# Mutating a minibinder against an HxlR family regulator

The target is an HxlR family transcriptional regulator from Actinomycetes.

Target sequence: MTTSETPLTTSLTCDGSLDRAFHFLGKRWNGVILASLFDGPATFSNLSRGVTGISDSMLSDRLGELGRAGLVKRTVAEGPPVMVVYELSPSGQALLPALQELAKWASANLTSEACSQAPRGTC

Starting minibinder sequence: SNYGGMSEEAFEELMNILKDVETTIIKPGMIKDYVKRLSEIEAKEGPEPEEVSMLPIIALLIIAVAPLRLKENQ

Modelled complex:
Amino acid sequence: MTTSETPLTTSLTCDGSLDRAFHFLGKRWNGVILASLFDGPATFSNLSRGVTGISDSMLSDRLGELGRAGLVKRTVAEGPPVMVVYELSPSGQALLPALQELAKWASANLTSEACSQAPRGTC
Amino acid sequence: SNYGGMSEEAFEELMNILKDVETTIIKPGMIKDYVKRLSEIEAKEGPEPEEVSMLPIIALLIIAVAPLRLKENQ
């Protein structure tokens, strides 16, 4: 039996996981790189063109970092020709519905009617 | 003035893109266009490589709305 009772997974982790998420997602380029992959796999060249202003060396560093974090996987498609593509891992794909839950909450709770009555800038 | 580590100008540019995402009928090819526009803001206003700000997080959130809008129209 390899599954522990994992009572630790049912409690909040006090190891700073949310802080790590913000530090990771708040680095320049990480958000738009991840977002570029929401539609599916992309080659390095696709990402380099799509993320305007990123240098190739910075893109390579970010993809390595995202790969080490387990959010992006690099896949070698064998065949003529051999192709390297980047795509979101299952963990990276899970980020999208998490972000979308915030948008759904805002749509349900911060309606145009409520926001039009706010004094400044909400919505 | 400091909207989570970004200028007011950058924040307004992000909000203009969000307004466009929220009011436009989104097609799949448009997500790439939004990525390009958001990358331009990050190139000009994003944090230094070892620093963090809210700008990349907000950019990611804006793009995440587009697939949700497509799904709701189906």

Every structure and binding outcome described here comes from computation rather than experiment.

## 1. E40->D + E42->F

The E40->D + E42->F variant lost much of its predicted affinity relative to the starting sequence, which served as the template (the best design so far). On binder helix 2, D40 still rested against target T52. F42 lay against target R28, W29 and V32, but lacked the glutamate's hydrogen bond to the W29 backbone. A phenyl ring cannot replace that bond, which may explain the loss, although neither mutation was tested alone.

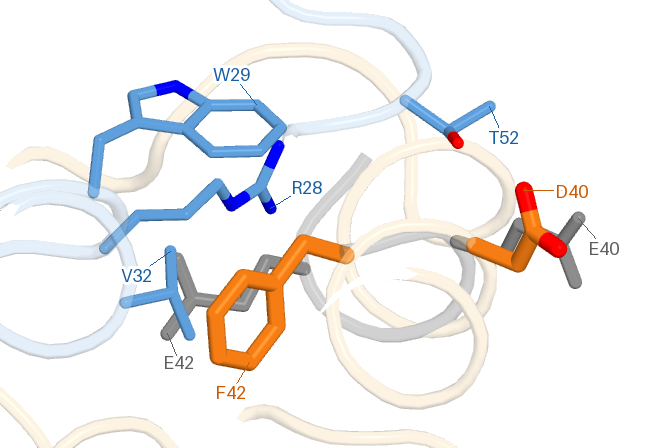
E40->D + E42->F beside target R28, W29, V32 and T52, with old side chains in gray, new ones in orange and target residues in blue. Only one of the repeated predictions is pictured each time, with dashes for its possible hydrogen bonds; the discussion ignores those that don't recur across predictions.

## 2. A43->V

As a result of A43->V, predicted affinity was lost. Like alanine, this helix 2 valine touched target W29, and its backbone gained a hydrogen bond to target R28. However, binder G46 lost its own bond to R28, and binder E42 left target V32. The branched side chain may have been awkward here.

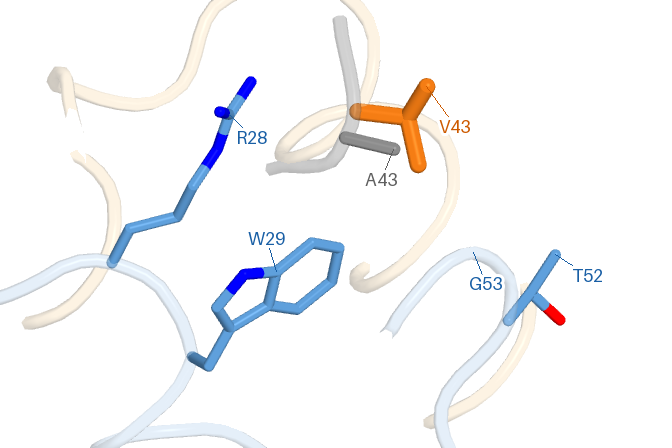
A43->V near target R28, W29, T52 and G53.

## 3. L60->R

What L60->R did to predicted binding was reduce it sharply. On binder helix 3, leucine had nestled among target G31, A35, F38 and L99. With arginine, the binder could not be placed reliably, probably because this nonpolar pocket offers nothing to offset a buried charge.

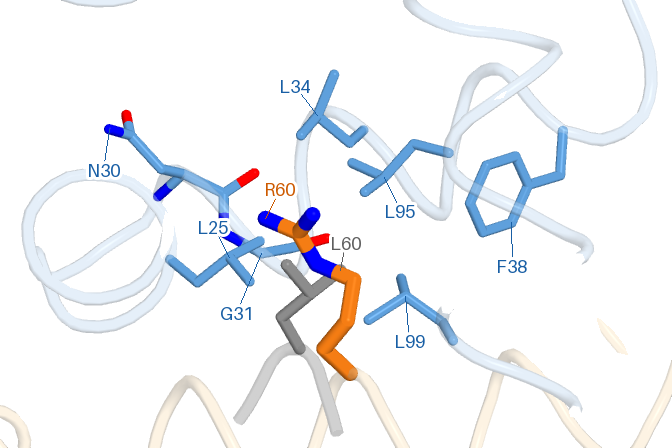
L60->R with target L25, G31, L34, F38, L95 and L99.

## 4. G46->P + A59->L

Against the target, G46->P + A59->L made for a far worse predicted binder, with no dependable bound structure. G46, in the binder loop between helices 2 and 3, had hydrogen bonded to target R28 through its backbone, while A59 on helix 3 only grazed target V32. Proline may have distorted the loop, or leucine may have crowded the interface.

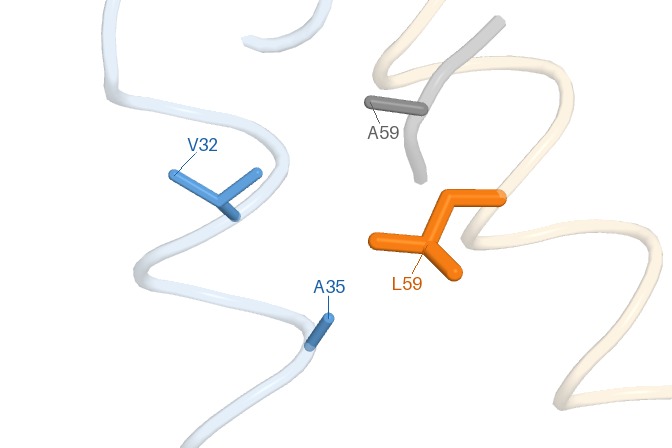
A59->L beside target V32 and A35.

## 5. I31->N + P49->F

When I31->N + P49->F went into the binder, predicted affinity fell. On helix 2, I31 had leaned on target D39, which asparagine scarcely reached. In the loop, P49 had sat against target M58, whereas phenylalanine merely brushed target R62. Either loss of packing could have outweighed the contacts gained elsewhere.

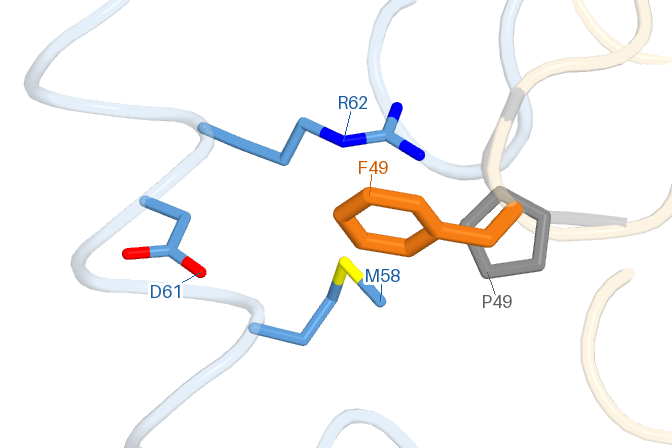
P49->F near target M58, D61 and R62.

## 6. I31->R + L61->N

The prediction flagged I31->R + L61->N as probably looser than the template. R31 kept the contact with target D39, added a salt bridge to it and reached target F38. On helix 3, however, N61 gave up most of leucine's packing against target L99 and L102. A polar group facing those leucines plausibly cost more than the salt bridge returned.

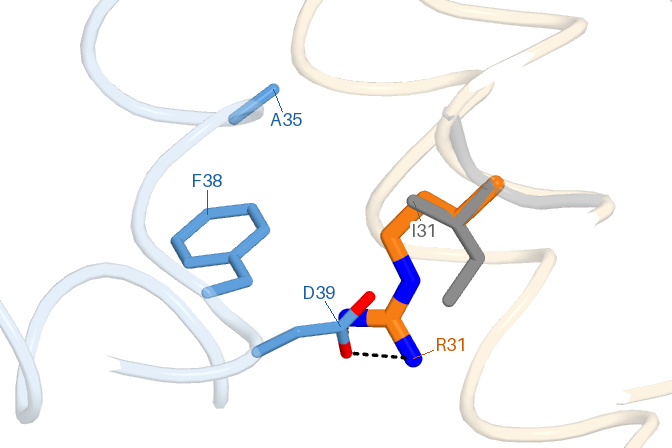
I31->R with target A35, F38 and D39.

## 7. V52->P + A64->V

The V52->P + A64->V variant lost predicted affinity. In the binder loop, V52 had covered target H23, G26 and K27, and proline retained only G26. On helix 3, V64 kept alanine's contacts with target L99 and Q100 and extended to F38 and L96. Binder E48 also gained a salt bridge to target R62, but binder E42, A43 and P47 lost packing, suggesting a costly disturbance around the loop.

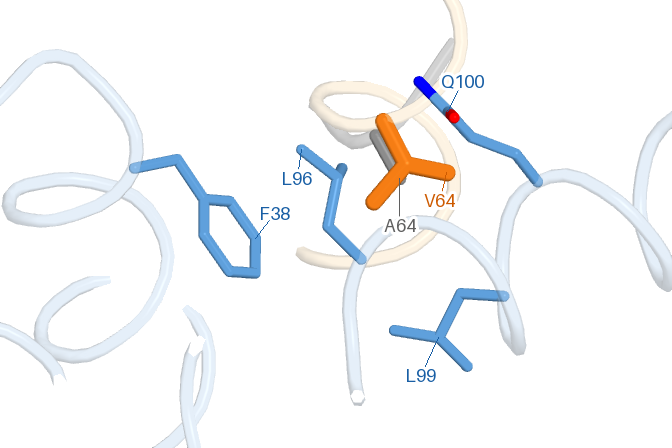
A64->V among target F38, L96, L99 and Q100.

## 8. A43->G + E51->I

As a result of A43->G + E51->I, much of the predicted affinity was lost, and no trustworthy complex emerged. Glycine removed the methyl group that had met target W29 and may have loosened helix 2. Binder loop residue E51 had only skimmed target G26, K27 and R28, though its negative charge may have suited that basic patch better than isoleucine did.

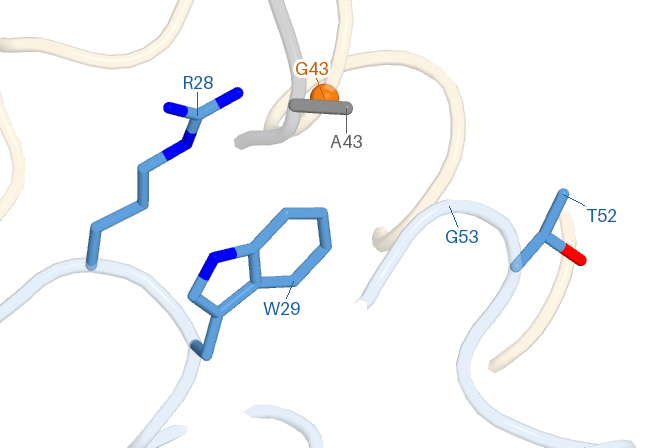
A43->G near target R28, W29, T52 and G53.

## 9. L38->A + S39->A

What L38->A + S39->A did to predicted binding was improve it, and this design became the template. Both helix 2 positions kept their contacts: 38 still grazed target V32, and 39 still lay against target V51 and T52.

Elsewhere, binder L60 reached target L34 and binder I63 reached target F38, while backbone hydrogen bonding to target R28 moved from binder G46 and P47 to A43. Small, helix-favoring alanines may have let the binder settle differently, but similar gains appeared in design 5, so the contacts do not fully explain the result.

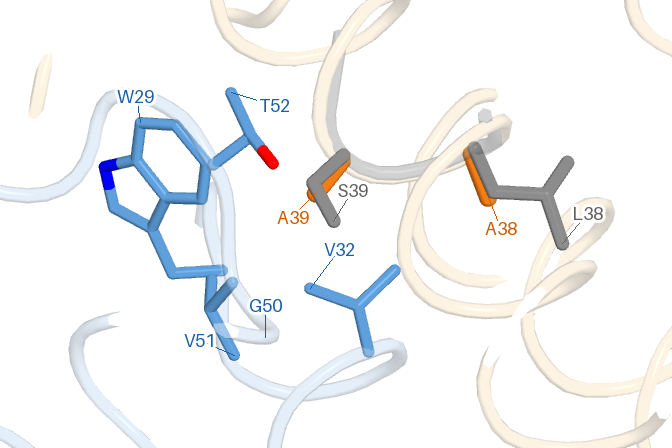
L38->A + S39->A beside target W29, V32, V51 and T52.

## 10. G46->P + P56->I

Against the target, G46->P + P56->I made for a far worse predicted binder, whose placement was uncertain. In the template, G46 lightly touched target R28, and P56 on helix 3 sat against target G26 and K27. Both designs containing P46 fared this way, which casts suspicion on a stiffened loop without clearing the bulkier I56.

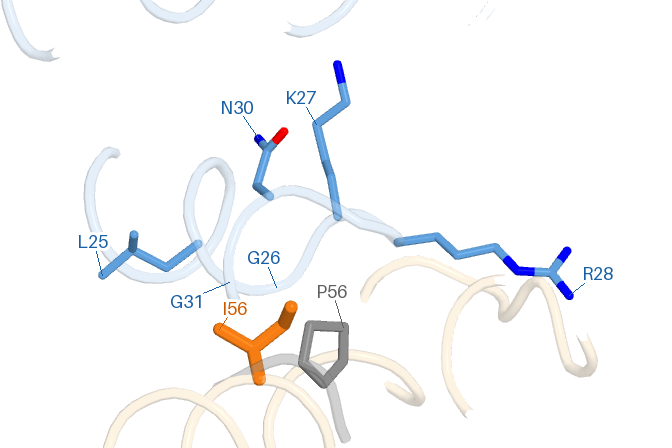
P56->I, laid onto the template's pose, near target L25, G26, K27 and G31.

## 11. G46->D + P67->N

When G46->D + P67->N went into the binder, predicted affinity roughly held, and the template stayed. D46 turned a glancing contact with target R28 into a salt bridge. On helix 3, N67 only skirted target F38 and L96, where proline had packed. An electrostatic gain may have canceled a hydrophobic loss.

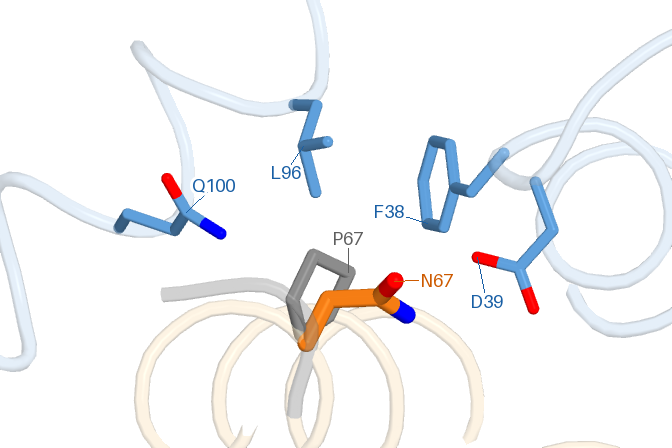
P67->N with target F38, D39, L96 and Q100.

## 12. P56->G + P67->L

The prediction flagged P56->G + P67->L as probably tighter than the template, and both mutations were carried forward. G56 gave up proline's packing against target G26 and K27, just brushing L25 and G31. L67 kept the contacts with target F38 and L96, and binder L60 now reached target L95. Leucine may suit that greasy patch, or glycine may have let helix 3 seat more closely; their effects were not separated.

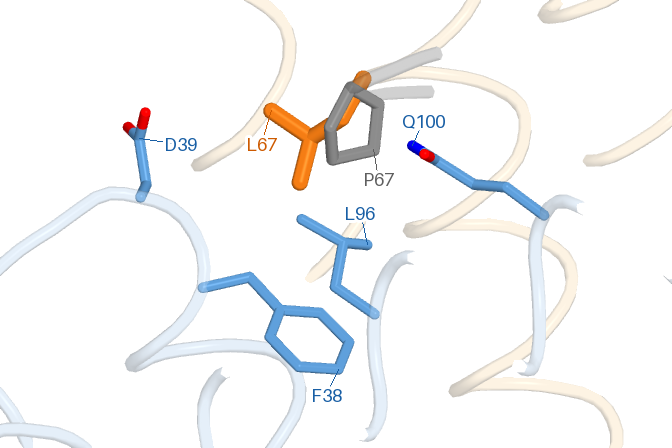
P67->L with target F38, D39, L96 and Q100.

## 13. E40->L + L60->W

The E40->L + L60->W variant lost a great deal of predicted affinity. L40 still touched target T52, and W60 met the same target residues as leucine had: L25, G31, L34, A35, F38, L95 and L99. The contacts leave the drop unexplained, though tryptophan may be too large for the pocket.

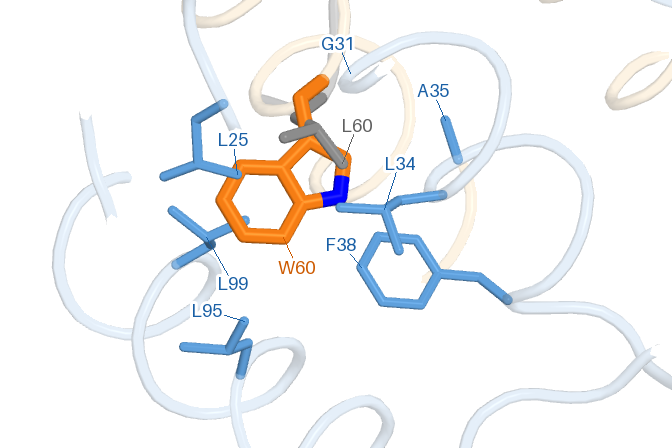
L60->W among target L25, G31, L34, A35, F38, L95 and L99.

## 14. E40->L + L60->F

As a result of E40->L + L60->F, predicted affinity again dropped steeply. Both positions kept their target partners, while binder I31 lost contact with target D39. A rigid ring may fit the pocket poorly, but this design shared E40->L with the previous one, so losing the glutamate could also be responsible.

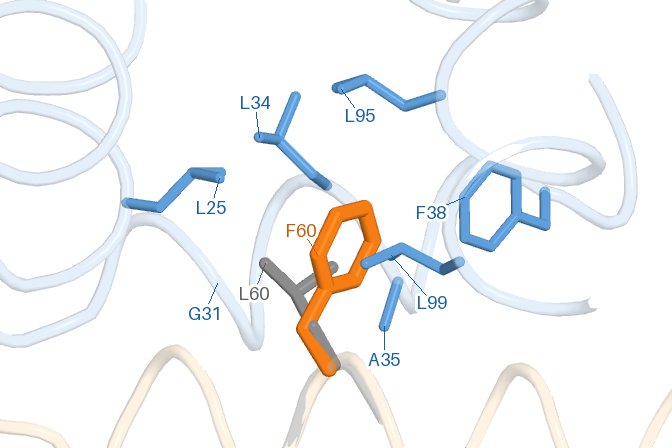
L60->F among target L25, G31, L34, A35, F38, L95 and L99.

## 15. L68->E

What L68->E did to predicted binding was essentially nothing, so the template kept leucine. On helix 3, L68 had rested against target Q100 and K104, which glutamate hardly reached. That packing may matter little, or attraction to the lysine may have compensated.

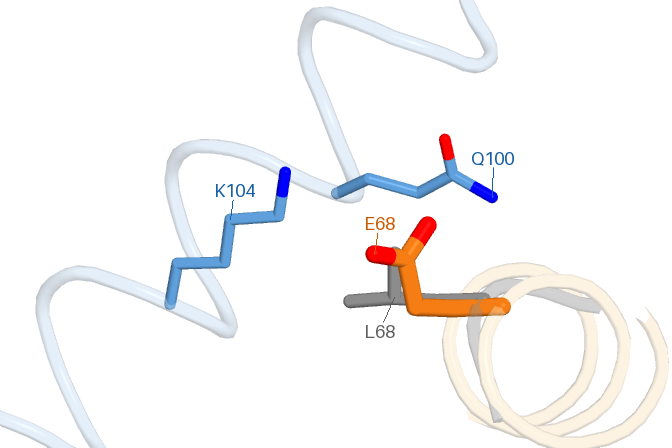
L68->E beside target Q100 and K104.

## 16. L60->M

Against the target, L60->M made for a better predicted binder, and it was kept. Methionine retained leucine's contacts with target L25, G31, L34, A35, F38 and L95, though not L99. Binder I63 regained target F38, while binder P47 lost its backbone hydrogen bond to target R28. Because this mutation came alone, the gain belongs to it, perhaps because a flexible, unbranched chain follows the pocket's shape more easily.

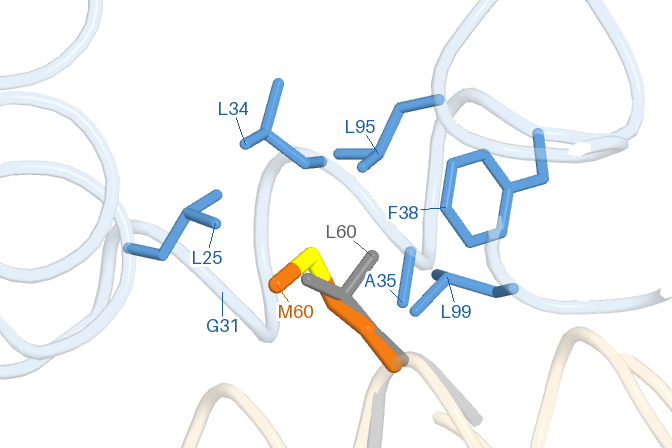
L60->M among target L25, G31, L34, A35, F38, L95 and L99.

## The final design and what the target wants

Design 16 was the best overall, carrying L38->A + S39->A + P56->G + L60->M + P67->L. It was predicted to bind far better than the start, with a confidently modelled interface.

Final sequence: SNYGGMSEEAFEELMNILKDVETTIIKPGMIKDYVKRAAEIEAKEGPEPEEVSMLGIIAMLIIAVALLRLKENQ

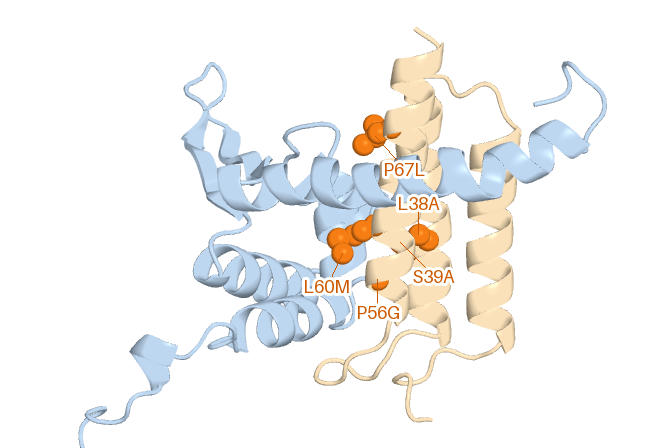
The final complex, with the target in pale blue, the binder in pale orange and side chains that differ from the start as orange spheres.

The predictions favor a nonpolar face on binder helix 3. At its center, position 60 fills the pocket around target L25, L34, F38 and L95, where methionine did better than leucine. Binder I57, L61, I63, A64 and L67 cover the surrounding hydrophobic surface, while position 68 tolerated a charge.

On helix 2 and the loop, the predictions favor alanines at binder positions 38 and 39 (tested as a pair) and at 43. The best design also kept binder E42 and S53 hydrogen bonded to the backbone of target W29 and G26, respectively, and binder V52 against target H23.

The clearest things to avoid in the binder are arginine at 60 and valine at 43. With less certainty, because they came in pairs, the predictions also disfavor aromatic rings at 42 or 60, replacing E40, glycine at 43, proline at 46 or 52, and asparagine at 61.